Student: How does an antibody grip a surface where charged side chains sit right beside greasy ones? That is the problem posed by this heavy-metal-associated domain-containing protein from Negativibacillus massiliensis.

The target sequence is: MAYQSSQFFAMNNNPDLKAVKAQLGSLYGINSMEIDPQTQSVLVVYDSSYLPFEQLNQGMAGLGYRSERL

The starting antibody Fv is: VH: EVQLVQSGAEVKKPGASVKVSCKASGYTFTVSRIHWVRQAPGQGLEWIGGISIYRGKTKYRQKFQGRVTMTADTSTSTVYMELSSLRSEDTAVYYCARSALYVEGGQLWWGIDVWGQGTLVTVSS VL: DVQVTQSPSSLSASVGDRVTITCRSSQSIEDSNSLADISWYLHKPGKAPQLLIYEISNRASGVPDRFSGSGSGTDFTLTISSLQPEDFATYYCMQDDNTTATFGQGTKVEIK

A model of the two together, with the target as the first chain:
Amino acid sequence: MAYQSSQFFAMNNNPDLKAVKAQLGSLYGINSMEIDPQTQSVLVVYDSSYLPFEQLNQGMAGLGYRSERL
Amino acid sequence: EVQLVQSGAEVKKPGASVKVSCKASGYTFTVSRIHWVRQAPGQGLEWIGGISIYRGKTKYRQKFQGRVTMTADTSTSTVYMELSSLRSEDTAVYYCARSALYVEGGQLWWGIDVWGQGTLVTVSS
Amino acid sequence: DVQVTQSPSSLSASVGDRVTITCRSSQSIEDSNSLADISWYLHKPGKAPQLLIYEISNRASGVPDRFSGSGSGTDFTLTISSLQPEDFATYYCMQDDNTTATFGQGTKVEIK
Repeated sequence: MAYQSSQFFAMNNNPDLKAVKAQLGSLYGINSMEIDPQTQSVLVVYDSSYLPFEQLNQGMAGLGYRSERL
Repeated sequence: EVQLVQSGAEVKKPGASVKVSCKASGYTFTVSRIHWVRQAPGQGLEWIGGISIYRGKTKYRQKFQGRVTMTADTSTSTVYMELSSLRSEDTAVYYCARSALYVEGGQLWWGIDVWGQGTLVTVSS
Repeated sequence: DVQVTQSPSSLSASVGDRVTITCRSSQSIEDSNSLADISWYLHKPGKAPQLLIYEISNRASGVPDRFSGSGSGTDFTLTISSLQPEDFATYYCMQDDNTTATFGQGTKVEIK
């Protein structure tokens, strides 16, 4: 297995966490996710053999998340 | 096969501390959250707290704040719960349990799905 | 702090009866800013708790069809359509938001 993790940060102060869960559930290769409300971030663990980072990142960007803190 | 194996029963005196271990196997330990839940005789299940292994962050139920410490050792895939200043009402079976998000049959879900066998802690004079 | 209350605290029933257990949470699971959800557990003396129902209505693997869950908002129900002798246990609902968990006080189901 080729598990990788990526952390995504909300671009606004009121993220829709139910939408994040639903979007990730539609992707094949997701292993787990963890929410950190203090940093408004989502940690996603996935099998990069089935789910390329670019596809995951595109889905998260559509929900108002980015892979970089700033 | 996912397994959580806990350390053996303990007998303690009031005022002492107890440290219970929970060794995980069969999955990627660092991507899970481990919860501790207890059941005192004649009582229901009571959540004590949990630890995010990857982030190293803990959250405790307020009544245990200041008396409980949860730690993880990723090199041994083991979580520890230490409860200090023990009292007789701390007599209980203590469970560790995993929560993780996974997909089964096209459904995304999470919650506590795998439990350790339990550790009886008896506090008596 | 989320409060979770079950009703009844205990009940006695005969094999074949339909049993209904209710759960009320102080916090609605329909808040889009929360991952809060409801699951149900069975707990027998001497054994670890067992997941029955997750996300309100989904049966966990290996759970018989006689177990079903329903509800929305703050009010949830576990139903056993035809009680069997092996269903003698204490049942718990739990609200979880991926960080904390709160169990109801439990419902003890006794077979007459």

Tutor: The site combines a helix bearing K18 and K21 with strands bearing acidic E34 and D36 among nonpolar M33, I35 and L43. Numbering is sequential along each chain, not an antibody scheme. All structures and binding effects here are computed from models, not measured.

Student: What does heavy-chain L108->W / light-chain E55->L do?

Tutor: The leucine rests against target K21, L24 and G25, and the glutamate forms a salt bridge with K21. This variant ranks lower. No reliable pose emerges, so crowding and lost charge pairing are only possible explanations.

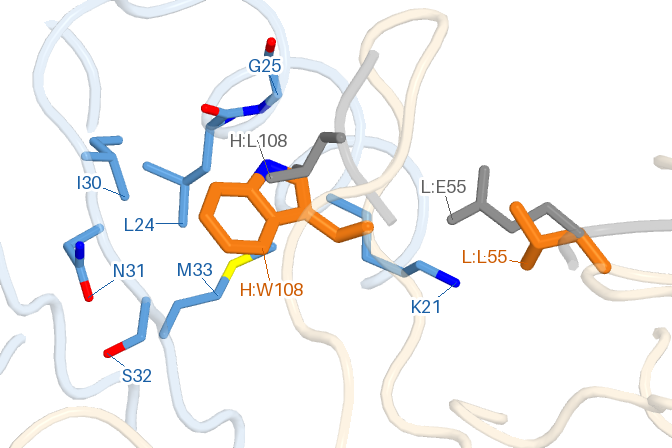
Heavy-chain L108->W / light-chain E55->L, with old side chains gray, new ones orange, and target residues, including K21, L24 and G25, blue. Dashes in these pictures mark polar contacts in a single prediction; the text goes by what most predictions agree on, which may be fewer bonds.

Student: And heavy-chain Y102->R / light-chain L35->R?

Tutor: The tyrosine grazes target N31, while the leucine nestles against L17, K21 and I35. The pair is predicted to destabilize the complex. The geometry is uncertain, but arginine may suit the leucine's largely nonpolar surroundings poorly.

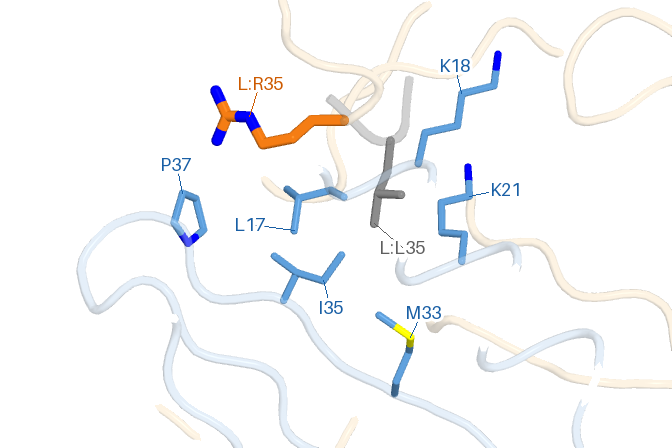
Light-chain L35->R near target L17, K21 and I35.

Student: Light-chain N33 hydrogen-bonds to target N14. What about N33->Y?

Tutor: The ranking hardly moves, so the parent sequence stays. Tyrosine lies against target N14 and P15, perhaps compensating for the lost bond.

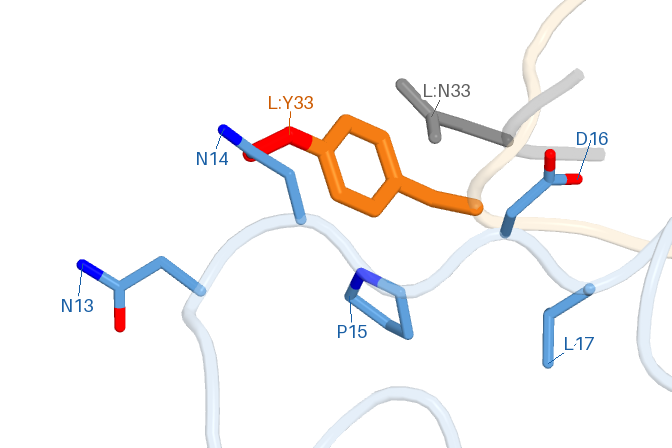
Light-chain N33->Y beside target N14 and P15.

Student: How does heavy-chain Y54->M / V103->A fare?

Tutor: The tyrosine hydrogen-bonds to target S5 and contacts L43; the valine brushes I30. The variant ranks about level. Methionine meets target L43 and V45, and alanine makes no lasting contact, so new packing may offset the losses.

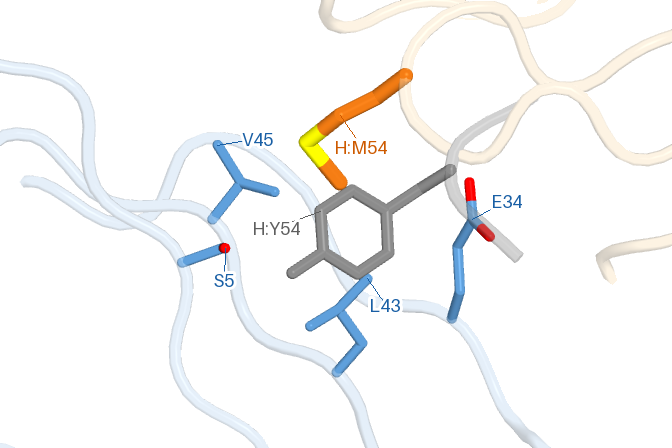
Heavy-chain Y54->M near target S5, L43 and V45.

Student: What about heavy-chain R55->F / K57->R?

Tutor: Both original residues form salt bridges with target D36, and R55 also pairs with target E34. This variant ranks higher and becomes the parent sequence. Phenylalanine covers target E34, L43 and V45, while the new arginine retains the D36 bridge. Together they plausibly serve both the nonpolar and acidic parts of the strands.

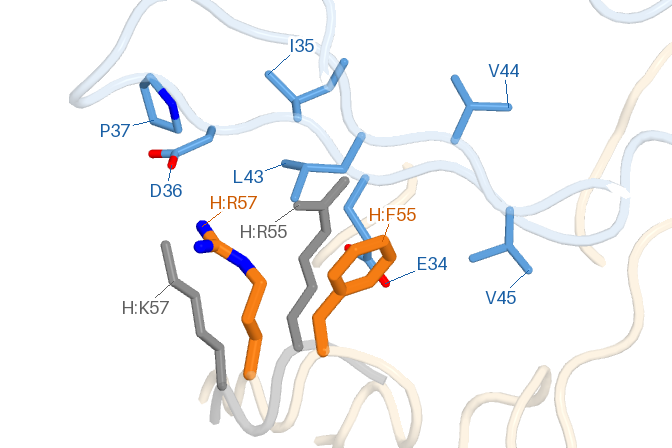
Heavy-chain R55->F / K57->R with target E34, D36 and L43, the old binder overlaid on the new pose.

Student: Then heavy-chain F55->A / L108->Y?

Tutor: That removes the ring and a leucine touching target L24, G25 and I30. Destabilization is predicted. Alanine scarcely reaches target E34 and L43, while tyrosine sits against K21 and G25. Lost strand coverage is a likely cost, though either mutation could contribute.

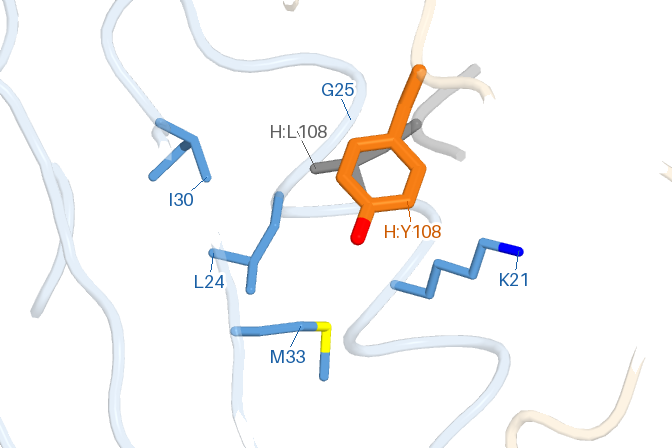
Heavy-chain L108->Y near target K21, L24 and G25.

Student: What happens with heavy-chain L101->I / W110->N?

Tutor: The leucine contacts target I30 and N31, and the tryptophan contacts S32. These mutations are predicted to stabilize the complex, and both carry forward. The pose shifts: isoleucine packs against target K21 and M33, with a backbone-to-backbone hydrogen bond to M33, while asparagine only skims K21. The loop may now fit the strand better, but neither mutation can take sole credit.

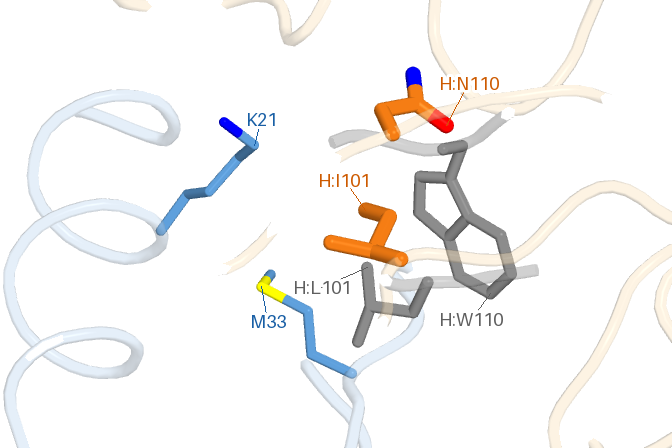
Heavy-chain L101->I / W110->N with target K21 and M33, the old binder overlaid on the new pose.

Student: And heavy-chain L108->Q alone?

Tutor: Here the leucine touches target K21, L24, G25, I30, S32 and M33, and its backbone hydrogen-bonds to K21. Glutamine ranks lower. It holds no persistent contact, suggesting that a polar amide cannot replace leucine's packing between helix and strand.

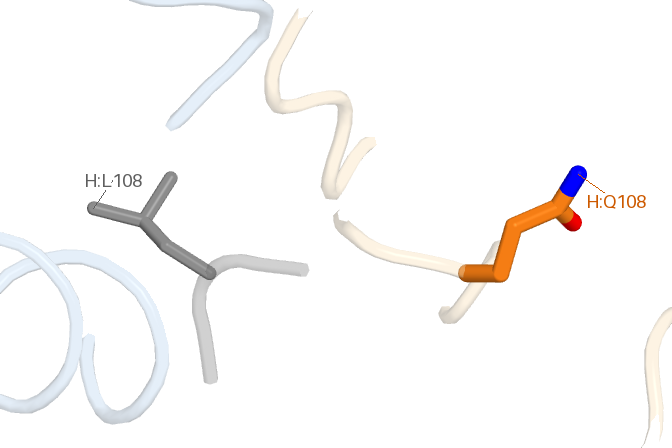
Heavy-chain L108->Q, the old binder overlaid on the new pose, with no target residue close enough to draw.

Student: What of heavy-chain F55->Y / I101->H?

Tutor: Phenylalanine now contacts target E34, I35, D36 and L43, and isoleucine holds K21 and M33. The pair ranks lower. Tyrosine gains a hydrogen bond to target S41, but histidine rests on S32 without the M33 backbone bond, which may be the greater loss.

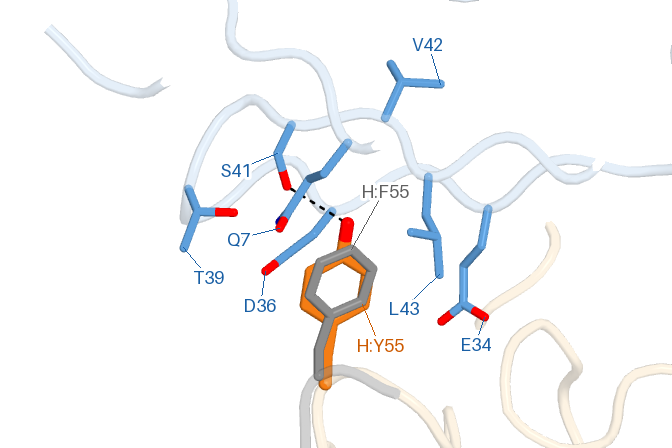
Heavy-chain F55->Y near target E34, D36 and S41.

Student: How about heavy-chain Y54->F / light-chain N33->S?

Tutor: The tyrosine leans on target L43, and the asparagine hydrogen-bonds to the backbone of N14 and P15. Predicted stability is essentially unchanged. Phenylalanine still touches L43 and serine touches N14, so those hydrogen bonds seem dispensable.

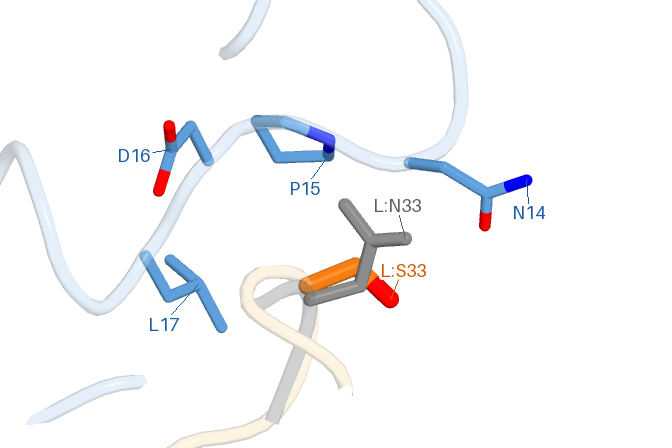
Light-chain N33->S beside target N14 and P15.

Student: Light-chain D97 just reaches target I35. What does D97->R do?

Tutor: It ranks much the same. Arginine finds no steady partner, so this position probably lies too far out for its charge to matter much.

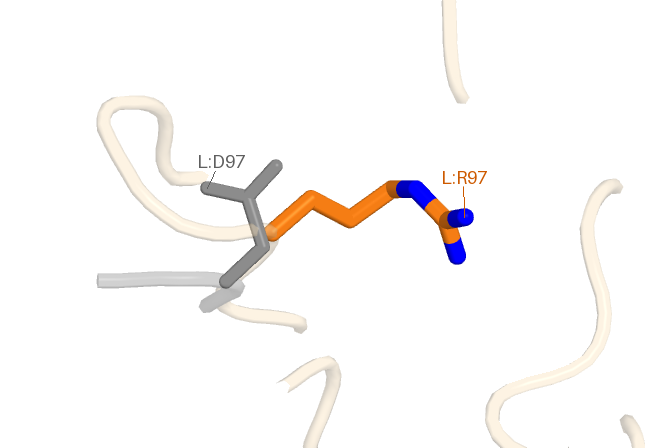
Light-chain D97->R, with no target residue close enough to draw.

Student: And heavy-chain R57->T / light-chain I29->E?

Tutor: The arginine pairs with target D36 and hydrogen-bonds to Q38; the isoleucine's backbone bonds to K18. The result is roughly a tie, leaving the parent sequence in place. Glutamate keeps that backbone bond, while threonine hardly reaches D36 or Q38. The contacts don't explain why losing the salt bridge is tolerated.

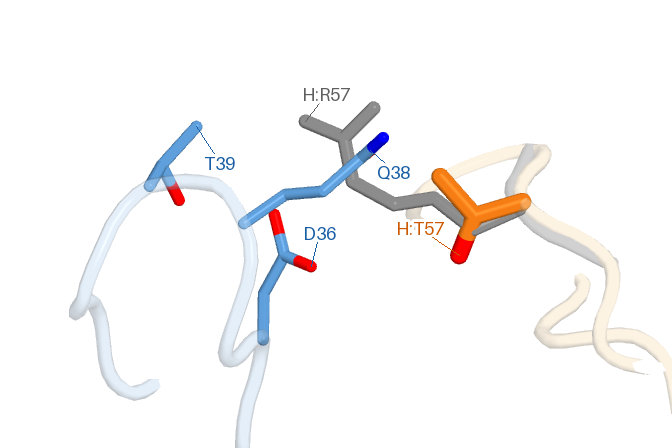
Heavy-chain R57->T near target D36 and Q38.

Student: What does light-chain N98->Y change?

Tutor: The asparagine touches target I35 and hydrogen-bonds to its backbone. Tyrosine ranks higher and joins the parent sequence. It lies against target E34 and I35 and hydrogen-bonds to E34, which loses its salt bridge with heavy-chain R33. A ring with a polar tip seems to suit this mixed surface.

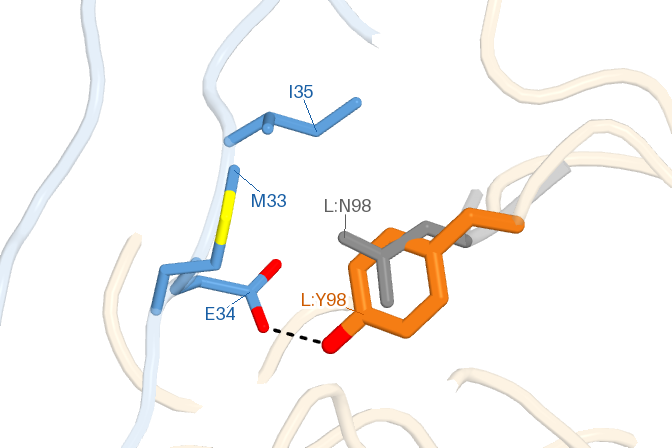
Light-chain N98->Y beside target M33, E34 and I35.

Student: What about heavy-chain F55->Y / Y102->R together?

Tutor: The phenylalanine spans target Q7, E34, I35, D36 and L43, while the tyrosine grazes N31 and S32. The combination is predicted to stabilize the complex and is kept. The new tyrosine contacts target E34 and D36 and hydrogen-bonds to S41; arginine remains peripheral. That bond may help, although neither mutation is isolated. Each appears earlier in a lower-ranking pair, so context matters.

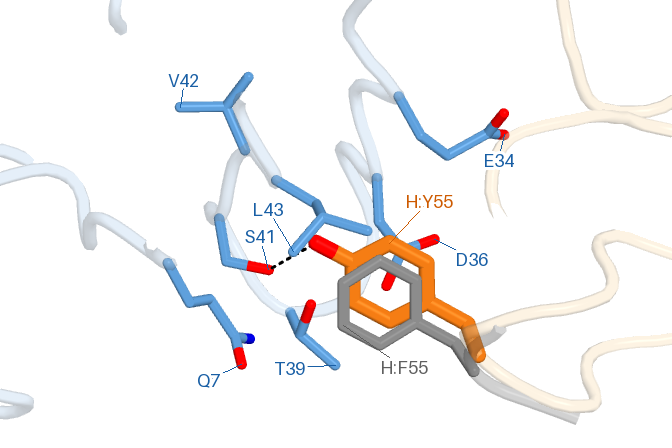
Heavy-chain F55->Y with target Q7, E34, D36 and S41.

Student: How does heavy-chain R57->T / I101->P compare?

Tutor: The arginine engages target D36 and Q38, and the isoleucine contacts K21 and bonds to M33's backbone. This variant ranks far lower. Threonine has no stable contact, and proline merely brushes target N31. Since R57->T is tolerated in an earlier pair, suspicion falls on proline, which restricts the backbone and has no amide hydrogen to donate.

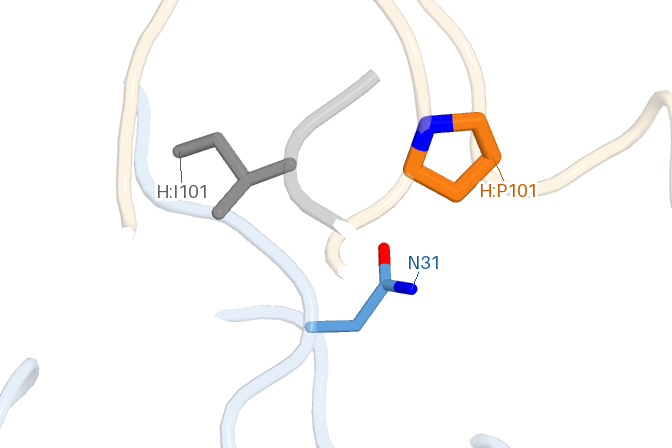
Heavy-chain I101->P near target N31, the old binder overlaid on the new pose.

Student: And heavy-chain R57->K / light-chain L35->D?

Tutor: That changes the same arginine and a leucine lying against target L17, K18 and I35. Strong destabilization is predicted. Lysine preserves the links to target D36 and Q38. Aspartate keeps L17 and gains a salt bridge with K21, but gives up K18 and I35. The bridge probably cannot repay the lost packing and the cost of stripping water from a charge.

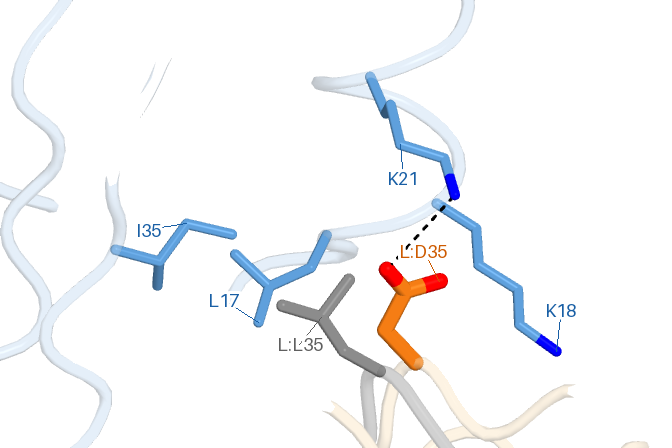
Light-chain L35->D among target L17, K18, K21 and I35.

Student: What follows from heavy-chain R33->I / light-chain S34->L?

Tutor: Both make only glancing contact, arginine with target E34 and serine with L17 and K18. The variant ranks far below the parent sequence. Isoleucine still grazes E34, leucine reaches target P37, and heavy-chain V31 loses target S32 and M33. These changes don't readily explain so large a drop.

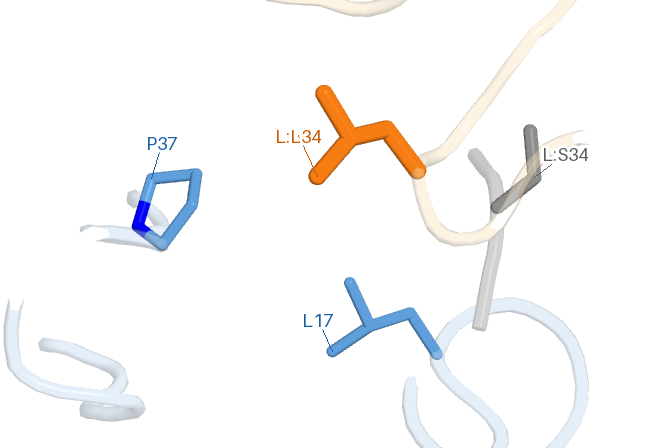
Light-chain S34->L near target L17 and P37.

Student: What about heavy-chain R33->K / light-chain E55->D?

Tutor: The arginine skims target E34, and the glutamate pairs with K21. This variant ranks lower. Lysine packs against E34 and aspartate keeps the salt bridge, so the contacts offer no clear cause; side-chain length and shape may matter.

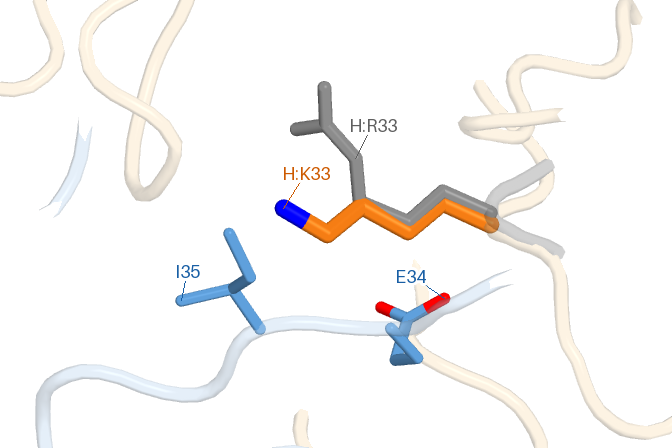
Heavy-chain R33->K near target E34 and I35.

Student: Which design ranks highest overall?

Tutor: The one carrying heavy-chain R55->Y / K57->R / L101->I / Y102->R / W110->N and light-chain N98->Y. It ranks far higher than the start, with a confidently predicted interface.

Its sequence is: VH: EVQLVQSGAEVKKPGASVKVSCKASGYTFTVSRIHWVRQAPGQGLEWIGGISIYYGRTKYRQKFQGRVTMTADTSTSTVYMELSSLRSEDTAVYYCARSAIRVEGGQLWNGIDVWGQGTLVTVSS VL: DVQVTQSPSSLSASVGDRVTITCRSSQSIEDSNSLADISWYLHKPGKAPQLLIYEISNRASGVPDRFSGSGSGTDFTLTISSLQPEDFATYYCMQDDYTTATFGQGTKVEIK

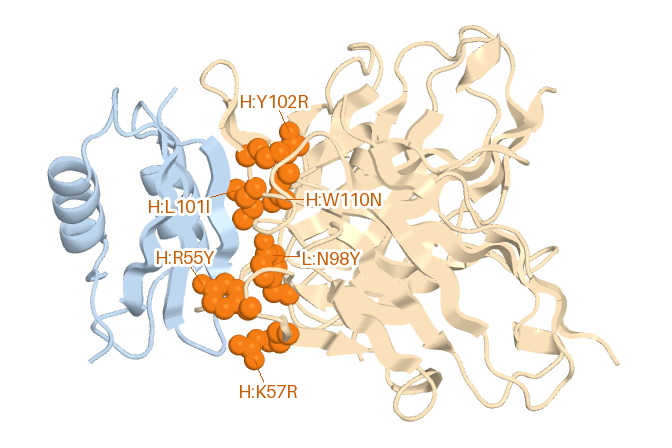
The whole final complex, with the target pale blue, the binder pale orange and side chains that differ from the start as orange spheres.

Student: So what does this target want from a binder?

Tutor: Along the target's strands, the predictions favor aromatic rings around E34, with tyrosines at heavy-chain 55 and light-chain 98 supplying both packing and hydrogen bonds. Between helix and strand they favor aliphatic residues: heavy-chain I101, with its backbone bond to target M33, heavy-chain L108 and light-chain L35. Light-chain E55 and heavy-chain R57 offer opposite charges to target K21 and D36, though the latter pairing appears less essential.

The predictions argue against glutamine at heavy-chain 108. With less certainty, because the mutations come in pairs, they also disfavor large rings there, proline or histidine at heavy-chain 101, alanine at heavy-chain 55, either charge at light-chain 35, and replacing heavy-chain R33 or light-chain E55.